Scientist: The target is a HEPN domain-containing protein from Hyphomicrobiales: MIPESSGATPFGIFLLADEYLAASRASLVKTRQTLTYGPTRLLAYHSCELFLKTYMRSHGMLIADLRAFQHDLPTMLSAATEMGLQPKKGMLRAFKVLEENNDYVRVRYSLKTDAVRPHAENAITLAEKTRESVRLALNFDEFGNPKGQLWNCPLPADYPVSSPKVIAADA

The starting design is a 79-residue minibinder: MDENLSREEKRDRLRRLARLVSNKLSDIEWLIRQYRLAARAGAPRGFLEDIRRDIRETIPEYREAVRRYRAALRDYLAS

Predicted structure:
Amino acid sequence: MIPESSGATPFGIFLLADEYLAASRASLVKTRQTLTYGPTRLLAYHSCELFLKTYMRSHGMLIADLRAFQHDLPTMLSAATEMGLQPKKGMLRAFKVLEENNDYVRVRYSLKTDAVRPHAENAITLAEKTRESVRLALNFDEFGNPKGQLWNCPLPADYPVSSPKVIAADA
Amino acid sequence: MDENLSREEKRDRLRRLARLVSNKLSDIEWLIRQYRLAARAGAPRGFLEDIRRDIRETIPEYREAVRRYRAALRDYLAS
């Protein structure tokens, strides 16, 4: 019997999703090698996937069933919505466009020559809106920490909390 | 003590409302970007009209968030 990993808890998957979103934001930098912001878009899409999987995991979906979605974000959003997730305006449309373009798969292997910075900004924002929908539904605070004991997965002692600085959290 | 929120509780409320205002503005900006990129790609008029409708519906939500923030700020400054 394979034990379910403690790192595959909803909180653990949420932390990983946040890490990919932060990396996506950090990669939104114009350099001489920057052509279509492919890595930024990929990291943002993967963050979306992990946020949706966080929600489905919290509703009892097994790890094997989560893996079966592969990178099918629209189907993941549909499954999460059937479980009660409330998408923000524009999320369904954005995932439908992503499905039609197949960009989450193609971004790994193909240069999208018409992609511009706003496409990457949209991908980051989609991940941010997906995060917010999931965070609210799971009663996590604005930094992604659980508000109560339902999510009893301790943070590593040296794990940084999400920025930015907030007035009451400065203490 | 229970007659007013503490100064810390009022500050926490202000932080939450400031974040709500920022999030609603971000929603509007995101929908505008969706519109611009779809129009650039030649999307059908109905698709573009759906985005415009979402923007129109989000504006009053943004205005309400701002109203709540301003009320909380006035309350905080009066304490």
């Amino acid at each position: 019997m394979i034990p379910e990993s403690s790192g595959a808890t909803p909180f653990g998957i949420f932390l990983l999703a946040d890490e990919y979103l932060a990396a996506s934001r950090a990669s939104l930098v114009k350099t001489r090698q920057t052509l279509t912001y492919g890595p930024t878009r990929l990291l943002a899409y993967h963050s979306c996937e992990l946020f949706l999987k966080t929600y489905m995991r919290s509703h009892g979906m097994l790890i094997a069933d989560l893996r079966a979605f592969q990178h099918d974000l629209p189907t993941m959003l549909s499954a999460a919505t059937e479980m009660g997730l409330q998408p923000k305006k524009g999320m369904l449309r954005a995932f439908k466009v992503l499905e039609e373009n197949n960009d989450y798969v193609r971004v790994r292997y193909s240069l999208k020559t018409d992609a511009v910075r706003p496409h990457a900004e949209n991908a980051i924002t989609l991940a941010e809106k997906t995060r917010e929908s999931v965070r609210l539904a799971l009663n996590f605070d604005e930094f992604g920490n659980p508000k109560g004991q339902l999510w009893n997965c301790p943070l590593p002692a040296d794990y940084p909390v999400s920025s930015p600085k907030v007035i009451a959290a400065d203490a | 003590m229970d007659e007013n929120l503490s100064r810390e509780e009022k500050r926490d409320r202000l932080r939450r409302l400031a974040r709500l205002v920022s999030n609603k503005l971000s929603d509007i900006e995101w929908l505008i970007r969706q519109y611009r990129l779809a129009a650039r790609a030649g999307a059908p008029r109905g698709f573009l009209e759906d985005i415009r409708r979402d923007i129109r519906e989000t504006i009053p939500e943004y205005r309400e968030a701002v109203r709540r923030y301003r009320a909380a700020l006035r309350d905080y400054l009066a304490s």

How does it sit?

Colleague: Every structure and outcome here is a prediction, with no binding measurements behind it. On the binder's first helix, Trp30 lies against target Gly90, Met91, Asn122, Thr125, Leu126 and Lys129, while Asp27 forms salt bridges with target Lys88 and Lys129. The second helix runs past target Lys89 and Arg93, offering both acidic and nonpolar side chains.

Scientist: What comes of serine in place of Ala18 and glutamate in place of Leu37, on the binder's first helix?

Colleague: Ala18 has no lasting target contact, and Leu37 rests against target Pro118 and His119. The modelled interface improves, so this becomes the template, the design that further changes build on. Glu37 hydrogen-bonds to target Asn122, while Ser18 finds no partner. Binder Asp27 settles against target Lys88, although binder Arg33 loosens its hold. A polar residue may suit position 37, but neither change is tested alone.

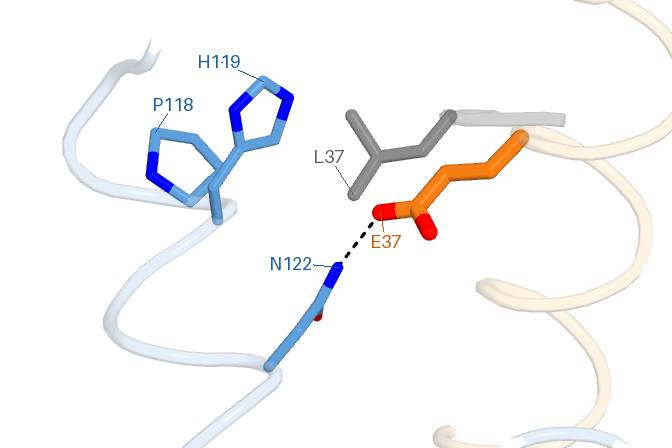
Glutamate (orange) in place of Leu37 (gray), with target Pro118, His119 and Asn122 in blue. In every panel, a dashed line is a polar contact in that particular model; only those that persist from model to model count as bonds in the text.

Scientist: And glycine in place of Asp54, on the second helix?

Colleague: Asp54 touches target Lys89 and forms a salt bridge with target Arg93. The predicted loss is large, leaving no reliable placement for the binder. Glycine removes the charge and may also loosen the helix.

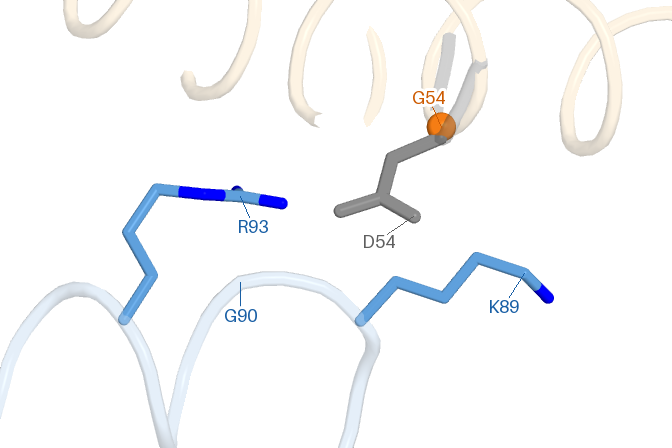
Glycine in place of Asp54, overlaid on the template's pose beside target Lys89, Gly90 and Arg93.

Scientist: What about aspartate in place of Gln34, with serine in place of Asp54?

Colleague: Gln34, on the first helix, hydrogen-bonds to the target's Gly90 backbone and to Arg93, the partner of binder Asp54. The modelled interaction gets much weaker, and the pose is uncertain. An acid at 34 apparently cannot stand in for the one at 54, and could do harm itself.

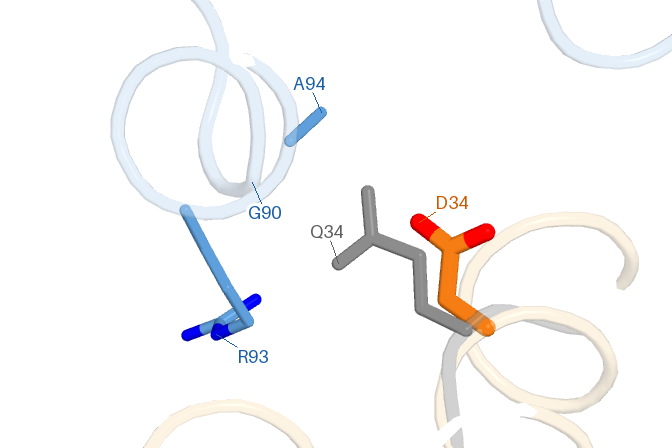
Aspartate in place of Gln34, overlaid on the template's pose near target Gly90, Arg93 and Ala94.

Scientist: Suppose the binder has aspartate in place of Phe47 and glutamine in place of Asp54?

Colleague: Both original residues meet target Arg93. The modelled interface deteriorates sharply, with no dependable pose. Every replacement of Asp54 removes its charge, a plausible common cause, though losing the aromatic ring may matter too.

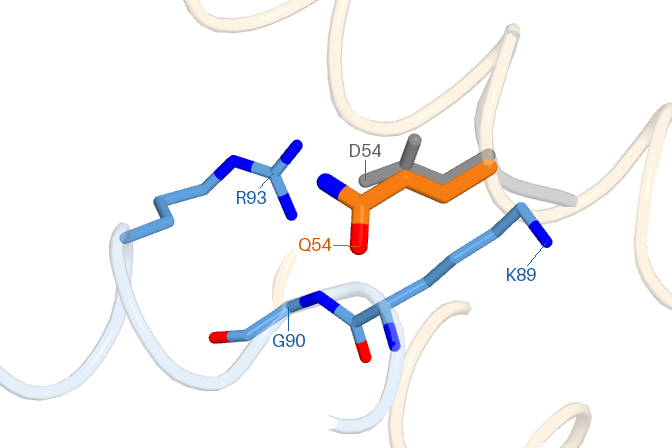
Glutamine in place of Asp54, overlaid on the template's pose with target Lys89, Gly90 and Arg93.

Scientist: How about tyrosine in place of Arg19 and asparagine in place of Arg33, on the first helix?

Colleague: Arg19 forms a salt bridge with target Glu142, while Arg33 only grazes target Asn122 and Thr125. This brings a predicted gain and becomes the template. The binder shifts, with Tyr19 lying against target Glu132 and Glu142 and hydrogen-bonding to the former, a bond that binder Asn23 gives up. Asn33 brushes target Asn122, and binder Lys24 approaches the similarly charged target Lys88. Tyrosine's ring and hydroxyl may outweigh the lost salt bridge, but either change could be responsible.

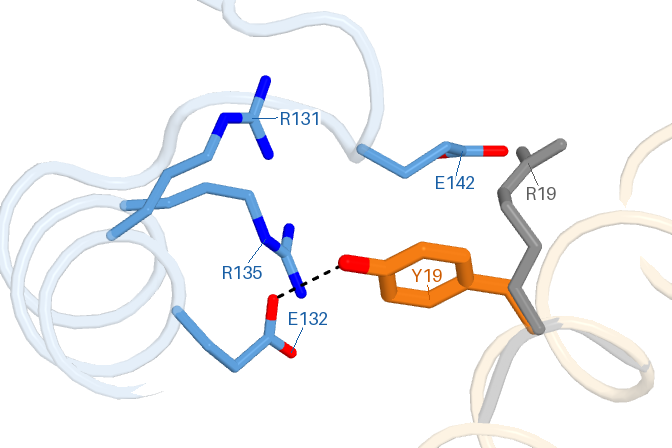
Tyrosine in place of Arg19, with the old binder overlaid on the new pose near target Arg131, Glu132, Arg135 and Glu142.

Scientist: What does asparagine in place of Asp27 do?

Colleague: Asp27 pairs with target Lys88 and Lys129. The modelled interaction gets far weaker, and no trustworthy pose emerges. Asparagine is about the same size but neutral, which suggests that these lysines need a negative charge.

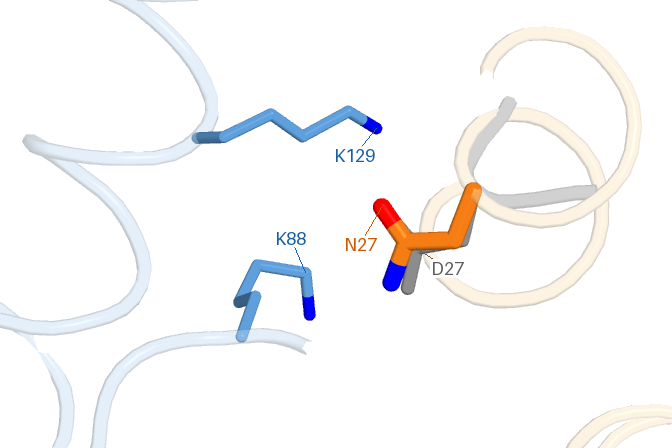
Asparagine in place of Asp27, overlaid on the template's pose with target Lys88 and Lys129.

Scientist: And isoleucine in place of Gln34, plus histidine in place of Arg63?

Colleague: Gln34 bonds to target Gly90 and Arg93, whereas Arg63, on the second helix, has no regular target partner. The result is a large predicted loss, with the binder's position unresolved. A branched, nonpolar side chain may fit poorly against the target backbone, although His63 could contribute.

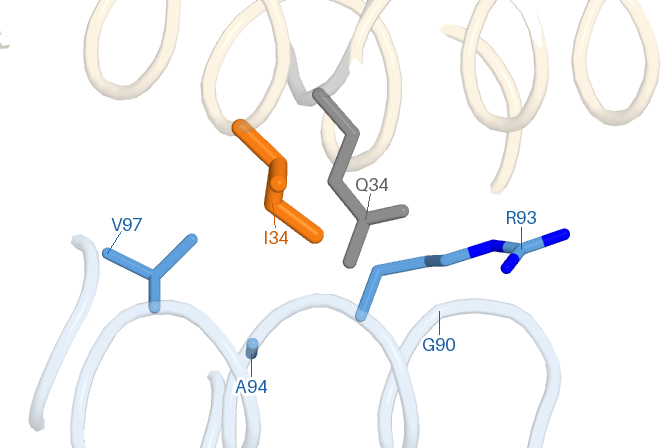
Isoleucine in place of Gln34, with target Gly90, Arg93, Ala94 and Val97.

Scientist: What of asparagine in place of Gln34, with histidine in place of Tyr69?

Colleague: Gln34 has those same bonds, and Tyr69, on the second helix, leans on target Pro164. The modelled interface is essentially unchanged, and the template stays. The binder moves, and neither new residue keeps a steady target contact. The contacts don't explain this tolerance, but Gln34's bonds appear dispensable in this pose.

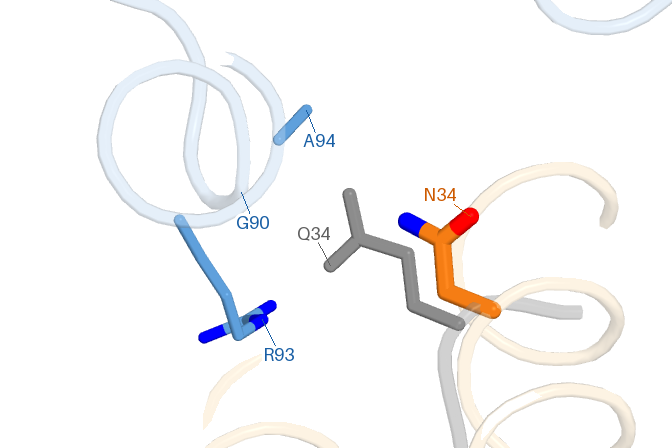
Asparagine in place of Gln34, with target Gly90, Arg93 and Ala94.

Scientist: How does the binder fare with glutamine in place of Leu31 and aspartate in place of Glu61?

Colleague: From different helices, both meet target Lys89, Leu31 through packing and Glu61 through a salt bridge. The modelled interface deteriorates greatly, leaving no credible arrangement. Glutamine may cover the lysine's hydrocarbon stem less well, or the shorter acid may fall short of its tip.

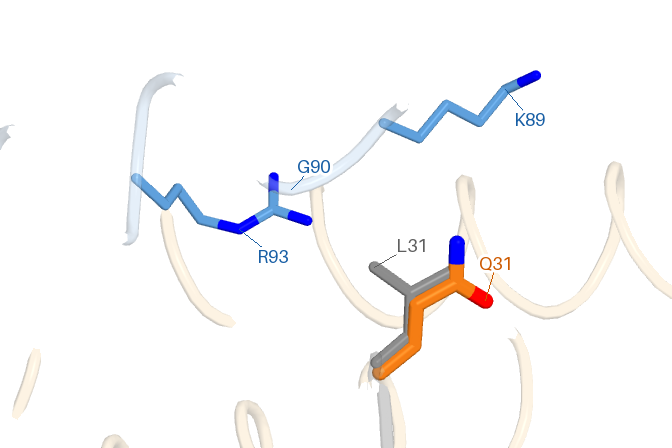
Glutamine in place of Leu31, overlaid on the template's pose beside target Lys89, Gly90 and Arg93.

Scientist: And with valine in place of Gln34 and tryptophan in place of Tyr62?

Colleague: Gln34 meets target Gly90 and Arg93. Tyr62, on the second helix, nestles against target Val166 and Ile167 and hydrogen-bonds to the latter's backbone. There is a heavy predicted loss, and new contacts cannot be assigned. Valine is branched like isoleucine and may share its difficulty, or tryptophan may crowd the target loop.

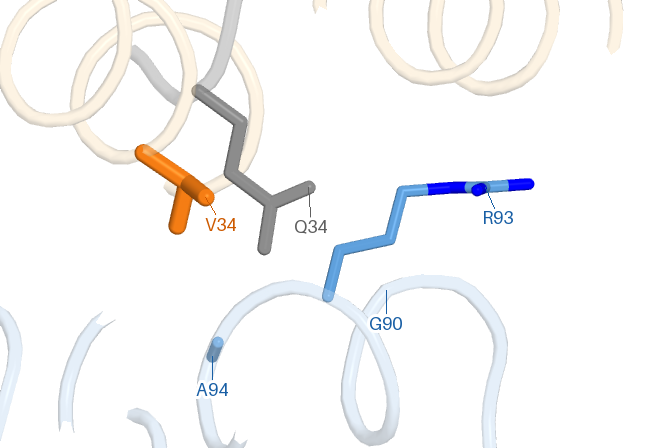
Valine in place of Gln34, with target Gly90, Arg93 and Ala94.

Scientist: What follows from glycine in place of Ser26 and phenylalanine in place of Tyr62?

Colleague: Ser26, on the first helix, hydrogen-bonds to target Lys129, and Tyr62 holds target Val166 and Ile167. The modelled interaction gets weaker. Gly26 scarcely reaches the lysine, and Phe62 has no persistent contact. Each change removes a hydroxyl, so lost hydrogen bonding is a likely cause.

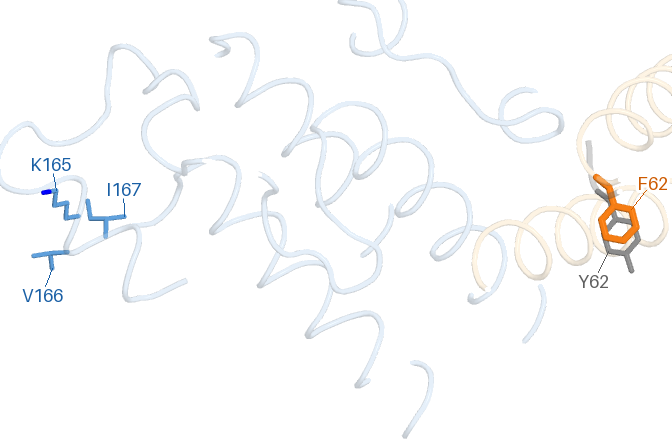
Phenylalanine in place of Tyr62, with target Lys165, Val166 and Ile167.

Scientist: What about isoleucine in place of Val66?

Colleague: Val66, on the second helix, just skims target Val166. There is no real predicted gain or loss, so the template keeps valine. Ile66 makes no stable target contact, suggesting a peripheral position.

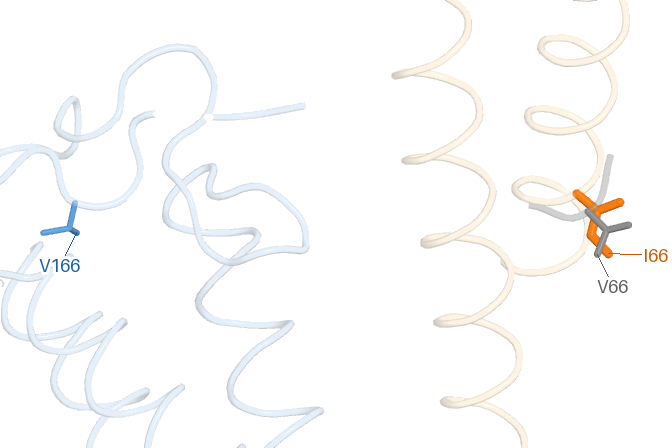
Isoleucine in place of Val66, with target Val166.

Scientist: And tyrosine in place of Phe47?

Colleague: Phe47 rests against target Arg93. The modelled interaction gets stronger, and this becomes the template. Tyr47 lies against the same arginine with no new hydrogen bond to the target, so the contacts leave the gain unexplained.

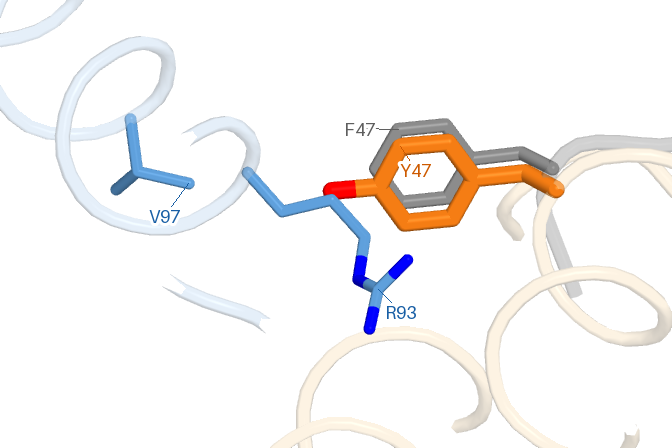
Tyrosine in place of Phe47, with target Arg93 and Val97.

Scientist: What happens with alanine in place of Asn23 and threonine in place of Tyr47?

Colleague: Asn23, on the first helix, hydrogen-bonds to target Lys88 and touches target Glu132, while Tyr47 covers target Arg93. The modelled interface deteriorates severely, and the binder's placement is doubtful. Alanine's side chain cannot hydrogen-bond and threonine has no ring, either of which might account for it.

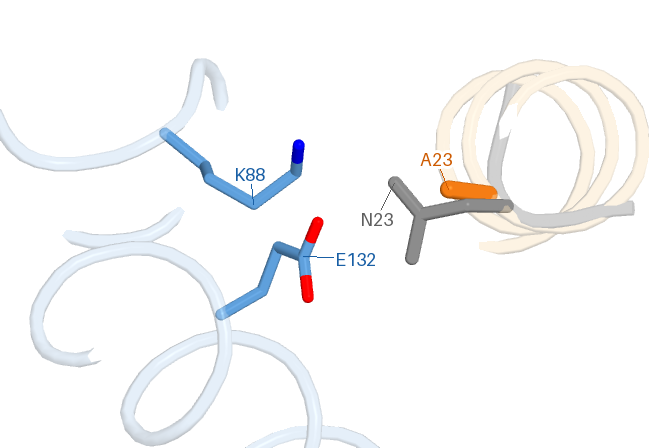
Alanine in place of Asn23, overlaid on the template's pose with target Lys88 and Glu132.

Scientist: And alanine in place of Asn23 with lysine in place of Gln34?

Colleague: Asn23 bonds to target Lys88, and Gln34 to target Gly90 and Arg93. A large predicted loss follows, without a convincing pose. Lysine may repel that arginine, but Ala23, shared with the previous design, is also suspect.

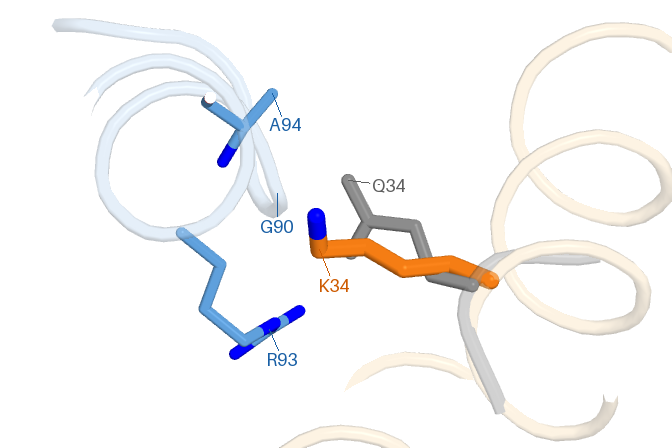
Lysine in place of Gln34, overlaid on the template's pose near target Gly90, Arg93 and Ala94.

Scientist: Which design comes out best?

Colleague: The template carrying Ser18, Tyr19, Asn33, Glu37 and Tyr47: MDENLSREEKRDRLRRLSYLVSNKLSDIEWLINQYREAARAGAPRGYLEDIRRDIRETIPEYREAVRRYRAALRDYLAS

Its interface is confidently modelled, and the predicted gain over the start is large.

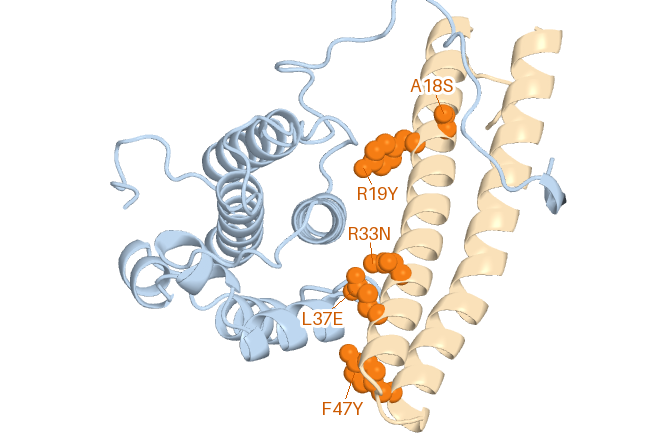
The final complex, with the target pale blue, the binder pale orange and side chains that differ from the start as orange spheres.

Scientist: So what does this target want from a binder?

Colleague: The predictions favor acids facing its basic patch: Asp27 for target Lys88 and Lys129, Asp54 for target Arg93, and probably Glu61, alongside nonpolar Leu31, for target Lys89. They prefer tyrosine to phenylalanine at binder position 47. Binder Trp30 packs centrally, though no design varies it.

Paired changes give less certain support to tyrosines at binder positions 19 and 62, and to hydrogen-bonding side chains at 23, 26, 33 and 37. Position 34 seems to suit an amide, since designs with charged or branched nonpolar residues there all show large predicted losses, albeit alongside other changes. Above all, the predictions favor keeping the charges of binder Asp27 and Asp54 and avoiding neutral replacements, even of similar shape.